The target is PhnH, a protein of the phosphonate C-P lyase system from Solibacillus.

Target sequence: METVHFTQQTFRSLMECFSRPGDQQRLEQSQEITGLYSATVSACLTLLDGEVSFYVANECPVIQSEIRAWTGAKLASVDLADFIIISADCSEKQAQLALQHAKVGNLIDPQLSATILYEMTDHIGNIVHLQGPGIQHSKAVELNVPEQWLQLREMKNNEFPLGVDVLLINSNSEIITLPRTTKIQEVKQSWHT

Starting minibinder sequence: NKLEEIEEIKEKLLKLLESGDDSEDNSEEIIELFQELAELLNYEEIMDVVVEIFSNKDLTAKAKKRLLDWAMKVKQKYYEEKQ

Predicted structure:
Amino acid sequence: METVHFTQQTFRSLMECFSRPGDQQRLEQSQEITGLYSATVSACLTLLDGEVSFYVANECPVIQSEIRAWTGAKLASVDLADFIIISADCSEKQAQLALQHAKVGNLIDPQLSATILYEMTDHIGNIVHLQGPGIQHSKAVELNVPEQWLQLREMKNNEFPLGVDVLLINSNSEIITLPRTTKIQEVKQSWHT
Amino acid sequence: NKLEEIEEIKEKLLKLLESGDDSEDNSEEIIELFQELAELLNYEEIMDVVVEIFSNKDLTAKAKKRLLDWAMKVKQKYYEEKQ
Repeated sequence: METVHFTQQTFRSLMECFSRPGDQQRLEQSQEITGLYSATVSACLTLLDGEVSFYVANECPVIQSEIRAWTGAKLASVDLADFIIISADCSEKQAQLALQHAKVGNLIDPQLSATILYEMTDHIGNIVHLQGPGIQHSKAVELNVPEQWLQLREMKNNEFPLGVDVLLINSNSEIITLPRTTKIQEVKQSWHT
Repeated sequence: NKLEEIEEIKEKLLKLLESGDDSEDNSEEIIELFQELAELLNYEEIMDVVVEIFSNKDLTAKAKKRLLDWAMKVKQKYYEEKQ
């Protein structure tokens, strides 16, 4: 698949996913970066270039250098980054601090907010009920994200249009989005290992 | 007619997005053009326009982020009106 066709198709899938929060999509696999899921790399190749910045929550030098090499994007501190990578190897504290310090934009330019790429692991499952644009009534989904991180996200997105948008990615290249407009109404832990 | 009006708006959007100018005046103009599209198109049709603009040019990451954020603003407006 040619690079232009790949990024166009991936971008369309990302937009569809953001328009239907909680619906699972699958991204095509791309180049390998050690320490990241394939779909995370696909999203980076599609969304990042030399005019935007990123932060890697575990501060892994390999991830930092590979993202820069493939995209040309600038490494930045968490509070200035346009994109934040929370890889599967991040501790819960690293994931919480990255979210806590992420920029939320302003009333004129909400696009200055951070977009968070969050890699889900198989260690926890929480059933959440989602409401908001793109969801008819309410939708129950299982997210492999700690409840406290989801609660911090709700606080971060307290006043639209300020907030952050989240792309959740698993190891099977499946994605689900939590745009800032999506509300989590209820969280029930389904399992934990 | 409606089709000509849509094509004129698309052309203006493409020029503004390609400029890479992030000034408040340019951002406001882009928002106004998307609001004009929202008068003519439903959300699904607007998303098709966004994809078409992207297919004509390889947009910068800033332009892609702006399109995503604007799409969410339009979606929120439709959601509020539906309630």

All structures and binding outcomes described here are computed predictions, not measurements.

In the first round, E44R/A61K pushes predicted binding sharply downward. Binder E44 forms a salt bridge with target R20, which an arginine would be expected to repel. Binder A61 fits against target L48, D49 and V52, with a backbone hydrogen bond to D49, and lysine may be too long for that space. The variant cannot be placed reliably, so either substitution could be responsible. The starting design remains the current lead.

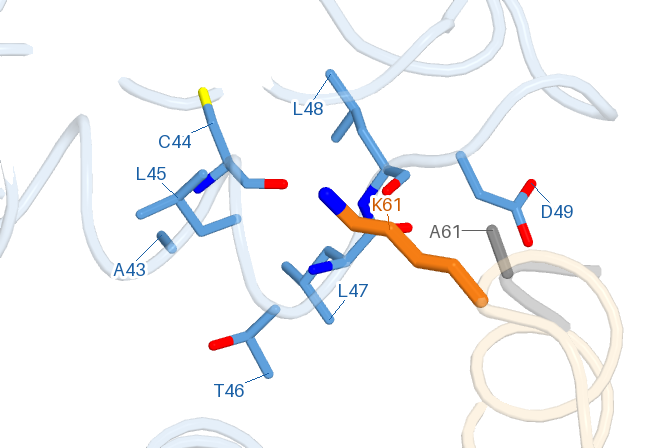
A61K is laid onto the earlier design's pose, with the old side chain gray, the new one orange and target residues, including L47, L48 and D49, blue. These views use one predicted model apiece and draw its polar contacts as dashes; the discussion ignores those that don't recur across predictions.

If the binder acquires R66M/L68M/D69N, the complex is expected to be about as stable as before. Binder M68 keeps the leucine's contacts with target F11 and M15 and reaches F18, while binder N69 meets target Q111 and hydrogen-bonds to R180. Binder position 66 only grazes target Q111 either way. Binder V50 loses target M15, perhaps offsetting the gains, and the substitutions are not kept.

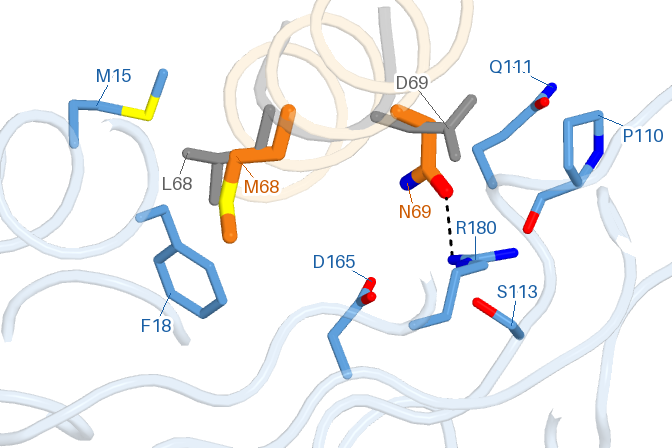
L68M and D69N are shown with target M15, F18, Q111 and R180.

The next pair, Y43R/K65A, is predicted to be affinity-reducing. In the current lead, binder Y43 rests on target S19, and binder K65 lies against target F83 while hydrogen-bonding to T115 and the S113 backbone. Alanine cannot supply those bonds, a plausible cost, although the variant has no dependable pose and the arginine may contribute. Both are dropped.

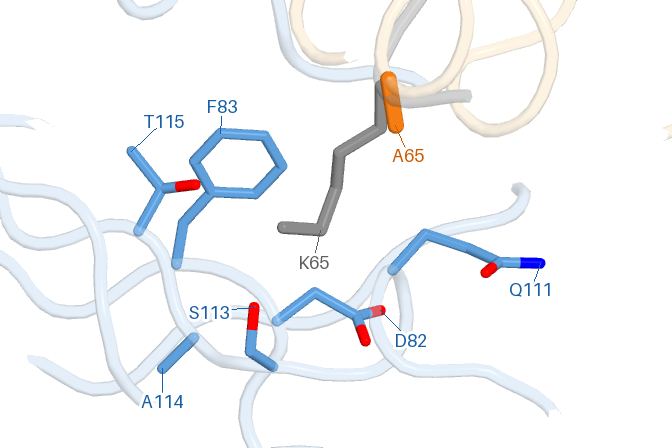
K65A is shown with target F83, S113 and T115.

When evaluated, K64E/L68F hurts modelled binding severely and is discarded. Binder K64 touches target F11 and donates a hydrogen bond to the T46 backbone, which glutamate cannot do. Binder L68 sits on target F11 and M15, where a rigid ring might fit less easily than leucine or methionine. With no reliable placement of the variant, both explanations remain inferences.

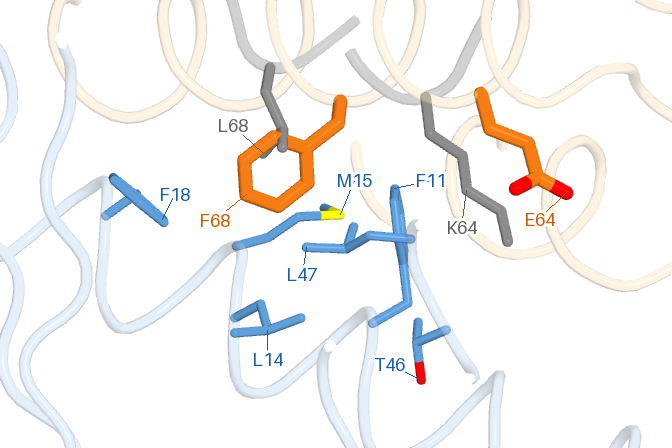
K64E and L68F are shown with target F11, M15 and T46.

On the next prediction, K75R/Q76L would make binding little different. At binder position 75, arginine keeps target S19 and P133 and trades G134 for a hydrogen bond to the F18 backbone. Binder L76 retains target F160 but loses P133, and binder T60 leaves target E51. The exchanges seem to cancel, and the current lead stands.

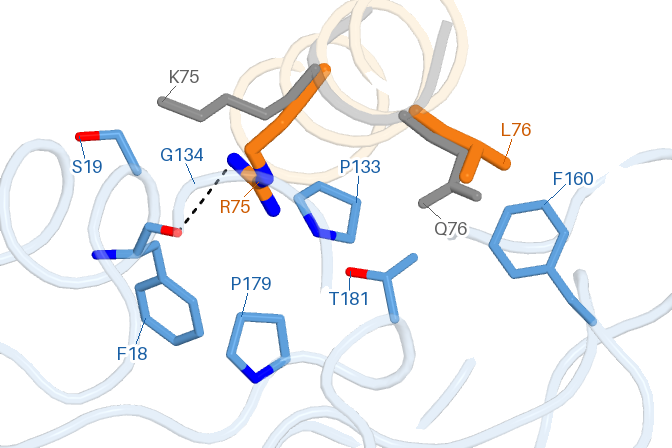
K75R and Q76L are shown with target F18, S19, P133 and F160.

Overall, E24W/K64A pushes predicted binding downward. The pair replaces a loop glutamate that touches target I108 and again removes the lysine that reaches target F11 and T46. No trustworthy pose emerges, and neither substitution is kept. This further setback suggests that binder K64 matters, though the tryptophan could also be at fault.

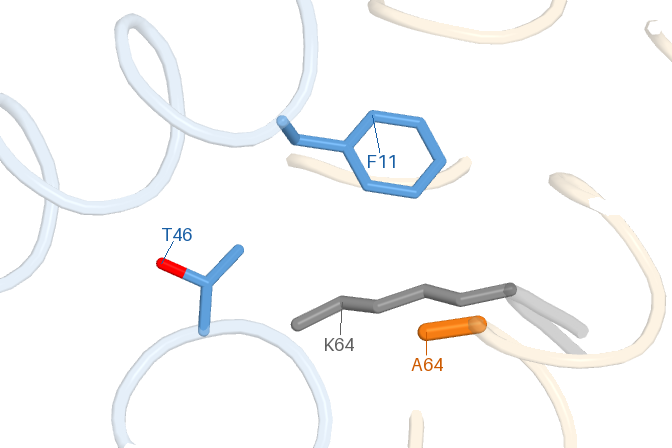
K64A is shown with target F11 and T46.

Assuming the binder acquires Q76R/Y78T, the modelled complex will be more stable. Binder Q76 lies against target P133 and F160, whereas the arginine forms a salt bridge with target E16, hydrogen-bonds to S19 and leans on R20 despite their like charges. Binder position 78 has no persistent contact before or after. Elsewhere, binder M47 gains target R12, binder A71 gains target M15, and binder Y79 leaves target G132 and P133. The new polar contacts may explain the gain, but the substitutions are not tested apart. Both enter the current lead.

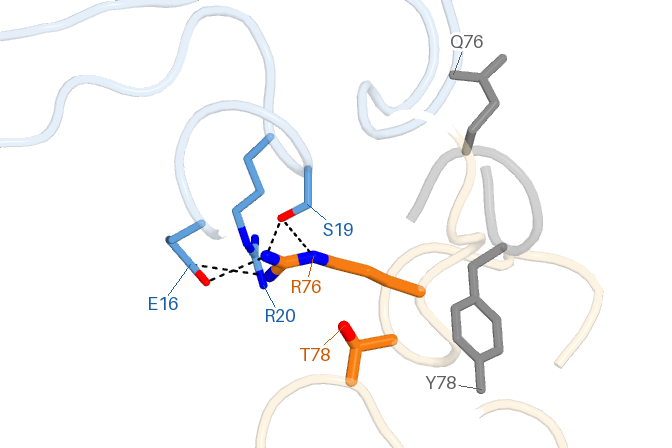
Q76R and Y78T are shown with target E16, S19 and R20, the old binder laid onto the new pose.

The prediction for R66K/M72S is roughly affinity-neutral. Lysine at binder position 66 touches target Q111 as arginine does. Serine at 72 keeps target P179 but gives up F18 and D165. Nearby, binder L68 gains target L47, binder K65 exchanges its bond to target T115 for contact with D82, and binder D69 nears the like-charged target D165. The methionine appears dispensable, but the pair is not adopted.

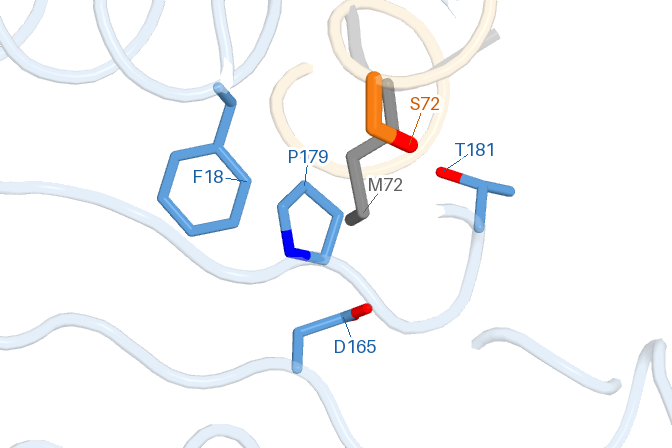
M72S is shown with target F18, D165 and P179.

On evaluation, Y43F/E44H neither helps nor hurts predicted binding appreciably. Without its hydroxyl, binder residue 43 loses hydrogen bonds to target S19 and the E16 backbone, yet the ring stays against both residues, suggesting that those bonds add little here. Binder E44 merely brushes target R12, and histidine only skims R12 and E16. The current lead is unchanged.

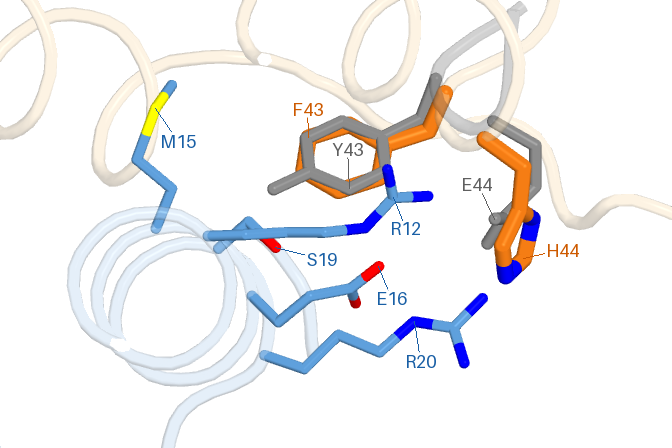
Y43F and E44H are shown with target R12, E16 and S19.

As modelled, E44D/M47L would make binding stronger. Binder L47 covers target R12 and M15 just as methionine does. Binder residue 44 goes from faint contact with target R12 to a position near the like-charged E16, ordinarily a disadvantage. The contacts do not explain the improvement, and both substitutions are carried forward.

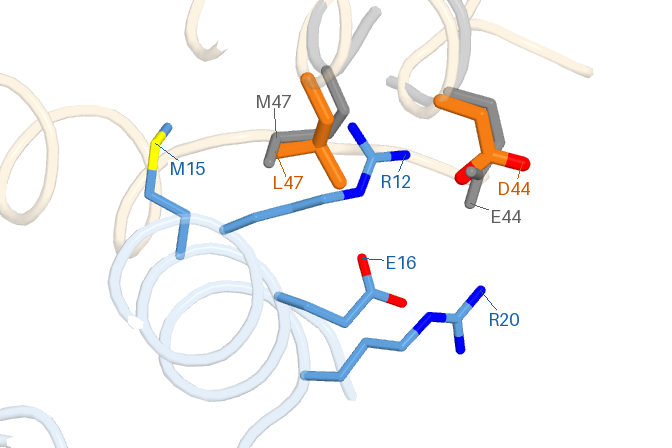
E44D and M47L are shown with target R12, M15 and E16.

In the following round, A61P/R76N drives predicted binding far downward and is rejected. Proline lacks an amide hydrogen and constrains the backbone, so it may disrupt the bond between binder A61 and target D49. Asparagine has neither the charge nor the reach that binder R76 brings to target E16 and S19. The variant finds no reliable pose, and either loss could account for that.

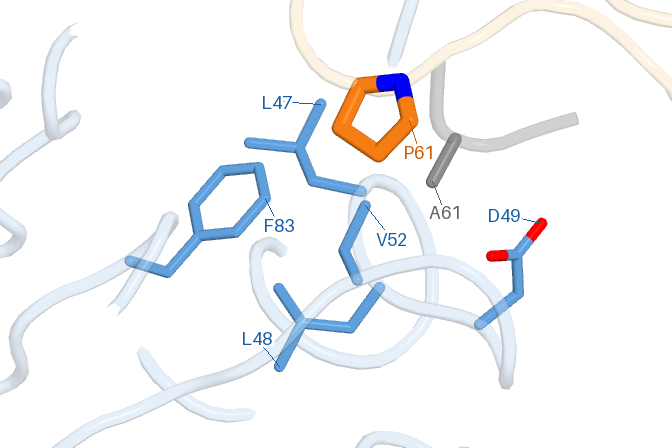
A61P is laid onto the earlier design's pose beside target L48, D49 and V52.

Should the binder acquire V51L/R76K, the complex is predicted to be less stable. Binder L51 keeps target R12 and adds Q8. Binder K76 loses the arginine's salt bridge to target E16 and hydrogen bond to S19 while staying near the positive R20. Charge alone thus seems insufficient at 76, although the larger residue at 51 may share the blame. Neither is retained.

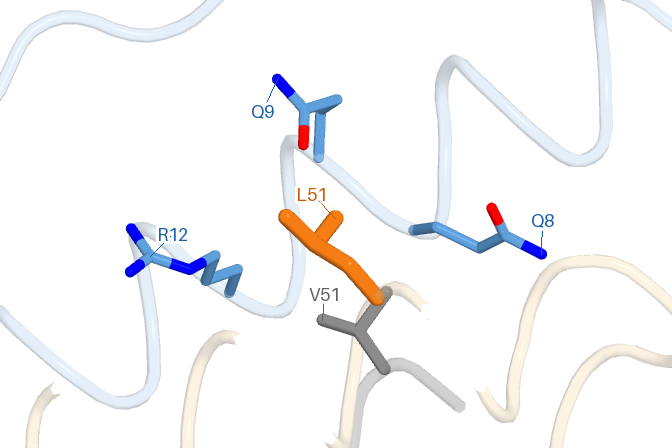
V51L is shown with target Q8, Q9 and R12.

The triple substitution F54Y/M72T/K75M is computed to be affinity-enhancing. Binder Y54 preserves the contacts with target Q8 and F11 and extends to T7 and T46, hydrogen-bonding to the former and to the backbone of the latter. Tyrosine plausibly suits this nonpolar patch with a polar rim. Binder T72 keeps target F18 and trades D165 and P179 for M15. Binder M75 settles on target M15 and S19, whereas the lysine by now has no steady partner. Binder Y43 also gains target R20, and binder S55 gains target Q8. The credit cannot be divided, and all three substitutions join the current lead.

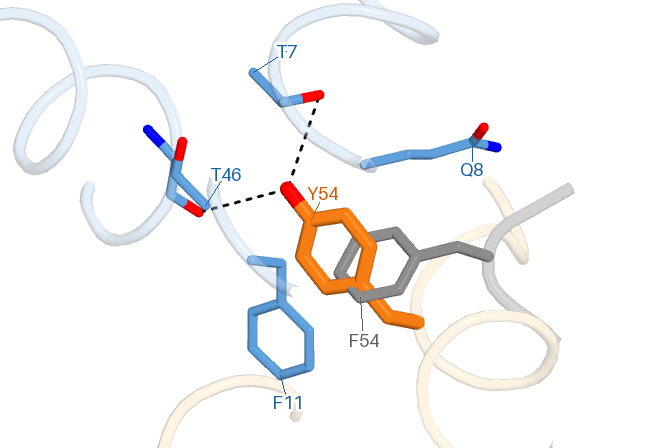
F54Y is shown with target T7, Q8, F11 and T46.

Evaluated next, V50G/D69Q helps predicted binding. Binder D69 sits close to target D165, so a neutral glutamine, which rests on target Q111, may relieve repulsion. The earlier D69N also removes the charge, without net benefit, but in a different background and with different partners. Glycine at binder position 50 gives up most of the valine's contact with target M15, while binder D44 gains a backbone hydrogen bond to target R12 and binder V51 reaches target Q8. Binder K65 loses its bond to target T115. The substitutions are kept together, their separate effects unknown.

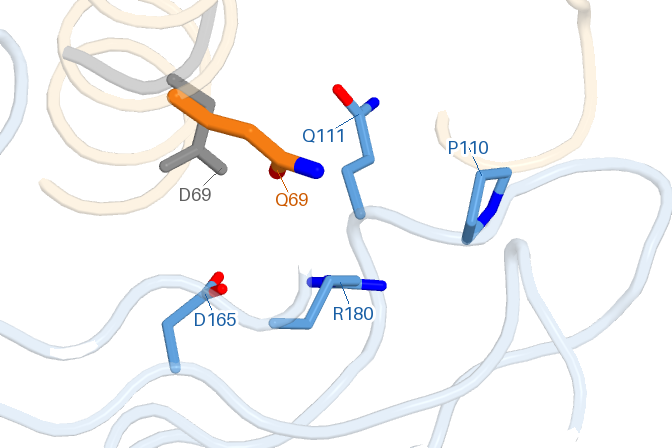
D69Q is shown with target Q111, D165 and R180.

By prediction, D22E/K73F would leave binding about the same. Binder D22 lies near the like-charged target D109, whereas glutamate has no lasting contact. Binder residue 73, previously free of the target, now meets target F160 and T181. These apparent gains may be balanced by losses, including the contacts of binder D44 with target R12 and binder M75 with target M15. The current lead stays.

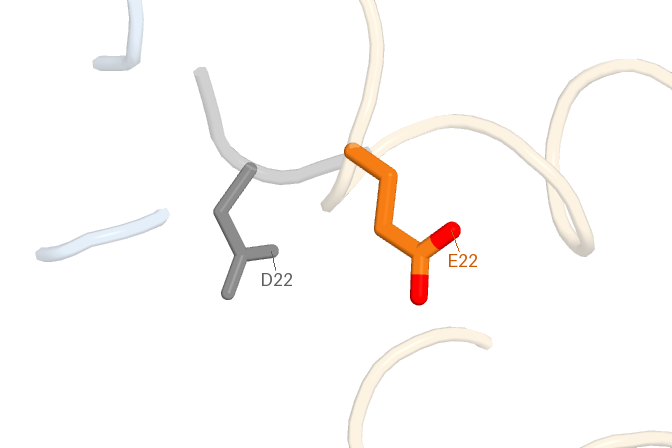
D22E is shown with the old binder laid onto the new pose and no target residue close enough to draw.

The best design overall carries E44D/M47L/V50G/F54Y/D69Q/M72T/K75M/Q76R/Y78T. It is predicted to bind far better than the starting design, with a confidently modelled interface.

Final sequence: NKLEEIEEIKEKLLKLLESGDDSEDNSEEIIELFQELAELLNYDEILDVGVEIYSNKDLTAKAKKRLLQWATKVMRKTYEEKQ

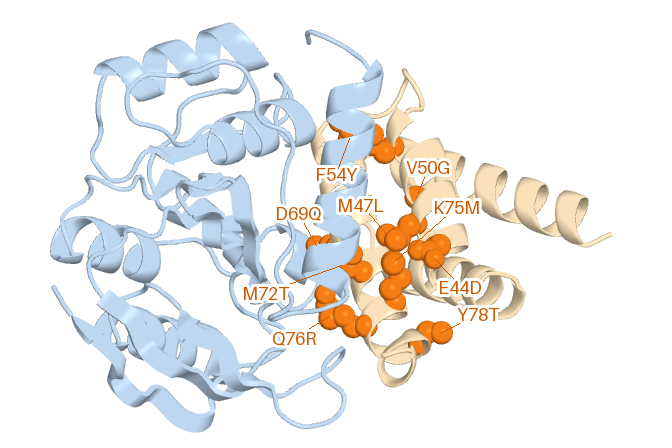
The whole final complex is shown with the target pale blue, the binder pale orange and the side chains that differ from the start as orange spheres.

The predictions favor a binder whose third and fourth helices cover target F11, M15 and F18 with largely nonpolar side chains, here L47, L67, L68, T72 and M75. At the edge of that patch they favor groups that can hydrogen-bond: binder Y54 spans target F11 and the T46 backbone, and binder D48 pairs with target R12. A neutral amide at binder position 69 suits the neighborhood of target Q111 and D165. Arginine appears preferred at binder position 76, although its partners shift. In the final model it bonds to the target F18 backbone and lies among S19, P21, P133, G134 and P179, so its reach and hydrogen bonding may matter more than the earlier salt bridge.

The predictions also favor keeping a small residue with an ordinary backbone at binder position 61, beside target D49, and lysine at 65, against target F83 and S113. They disfavor variants with lysine or proline at 61, with lysine or asparagine in place of R76, or without binder K64, even though that lysine is not among the final contacts. Each of these preferences is inferred from substitutions made in combination, and added contacts alone do not reliably improve predicted binding.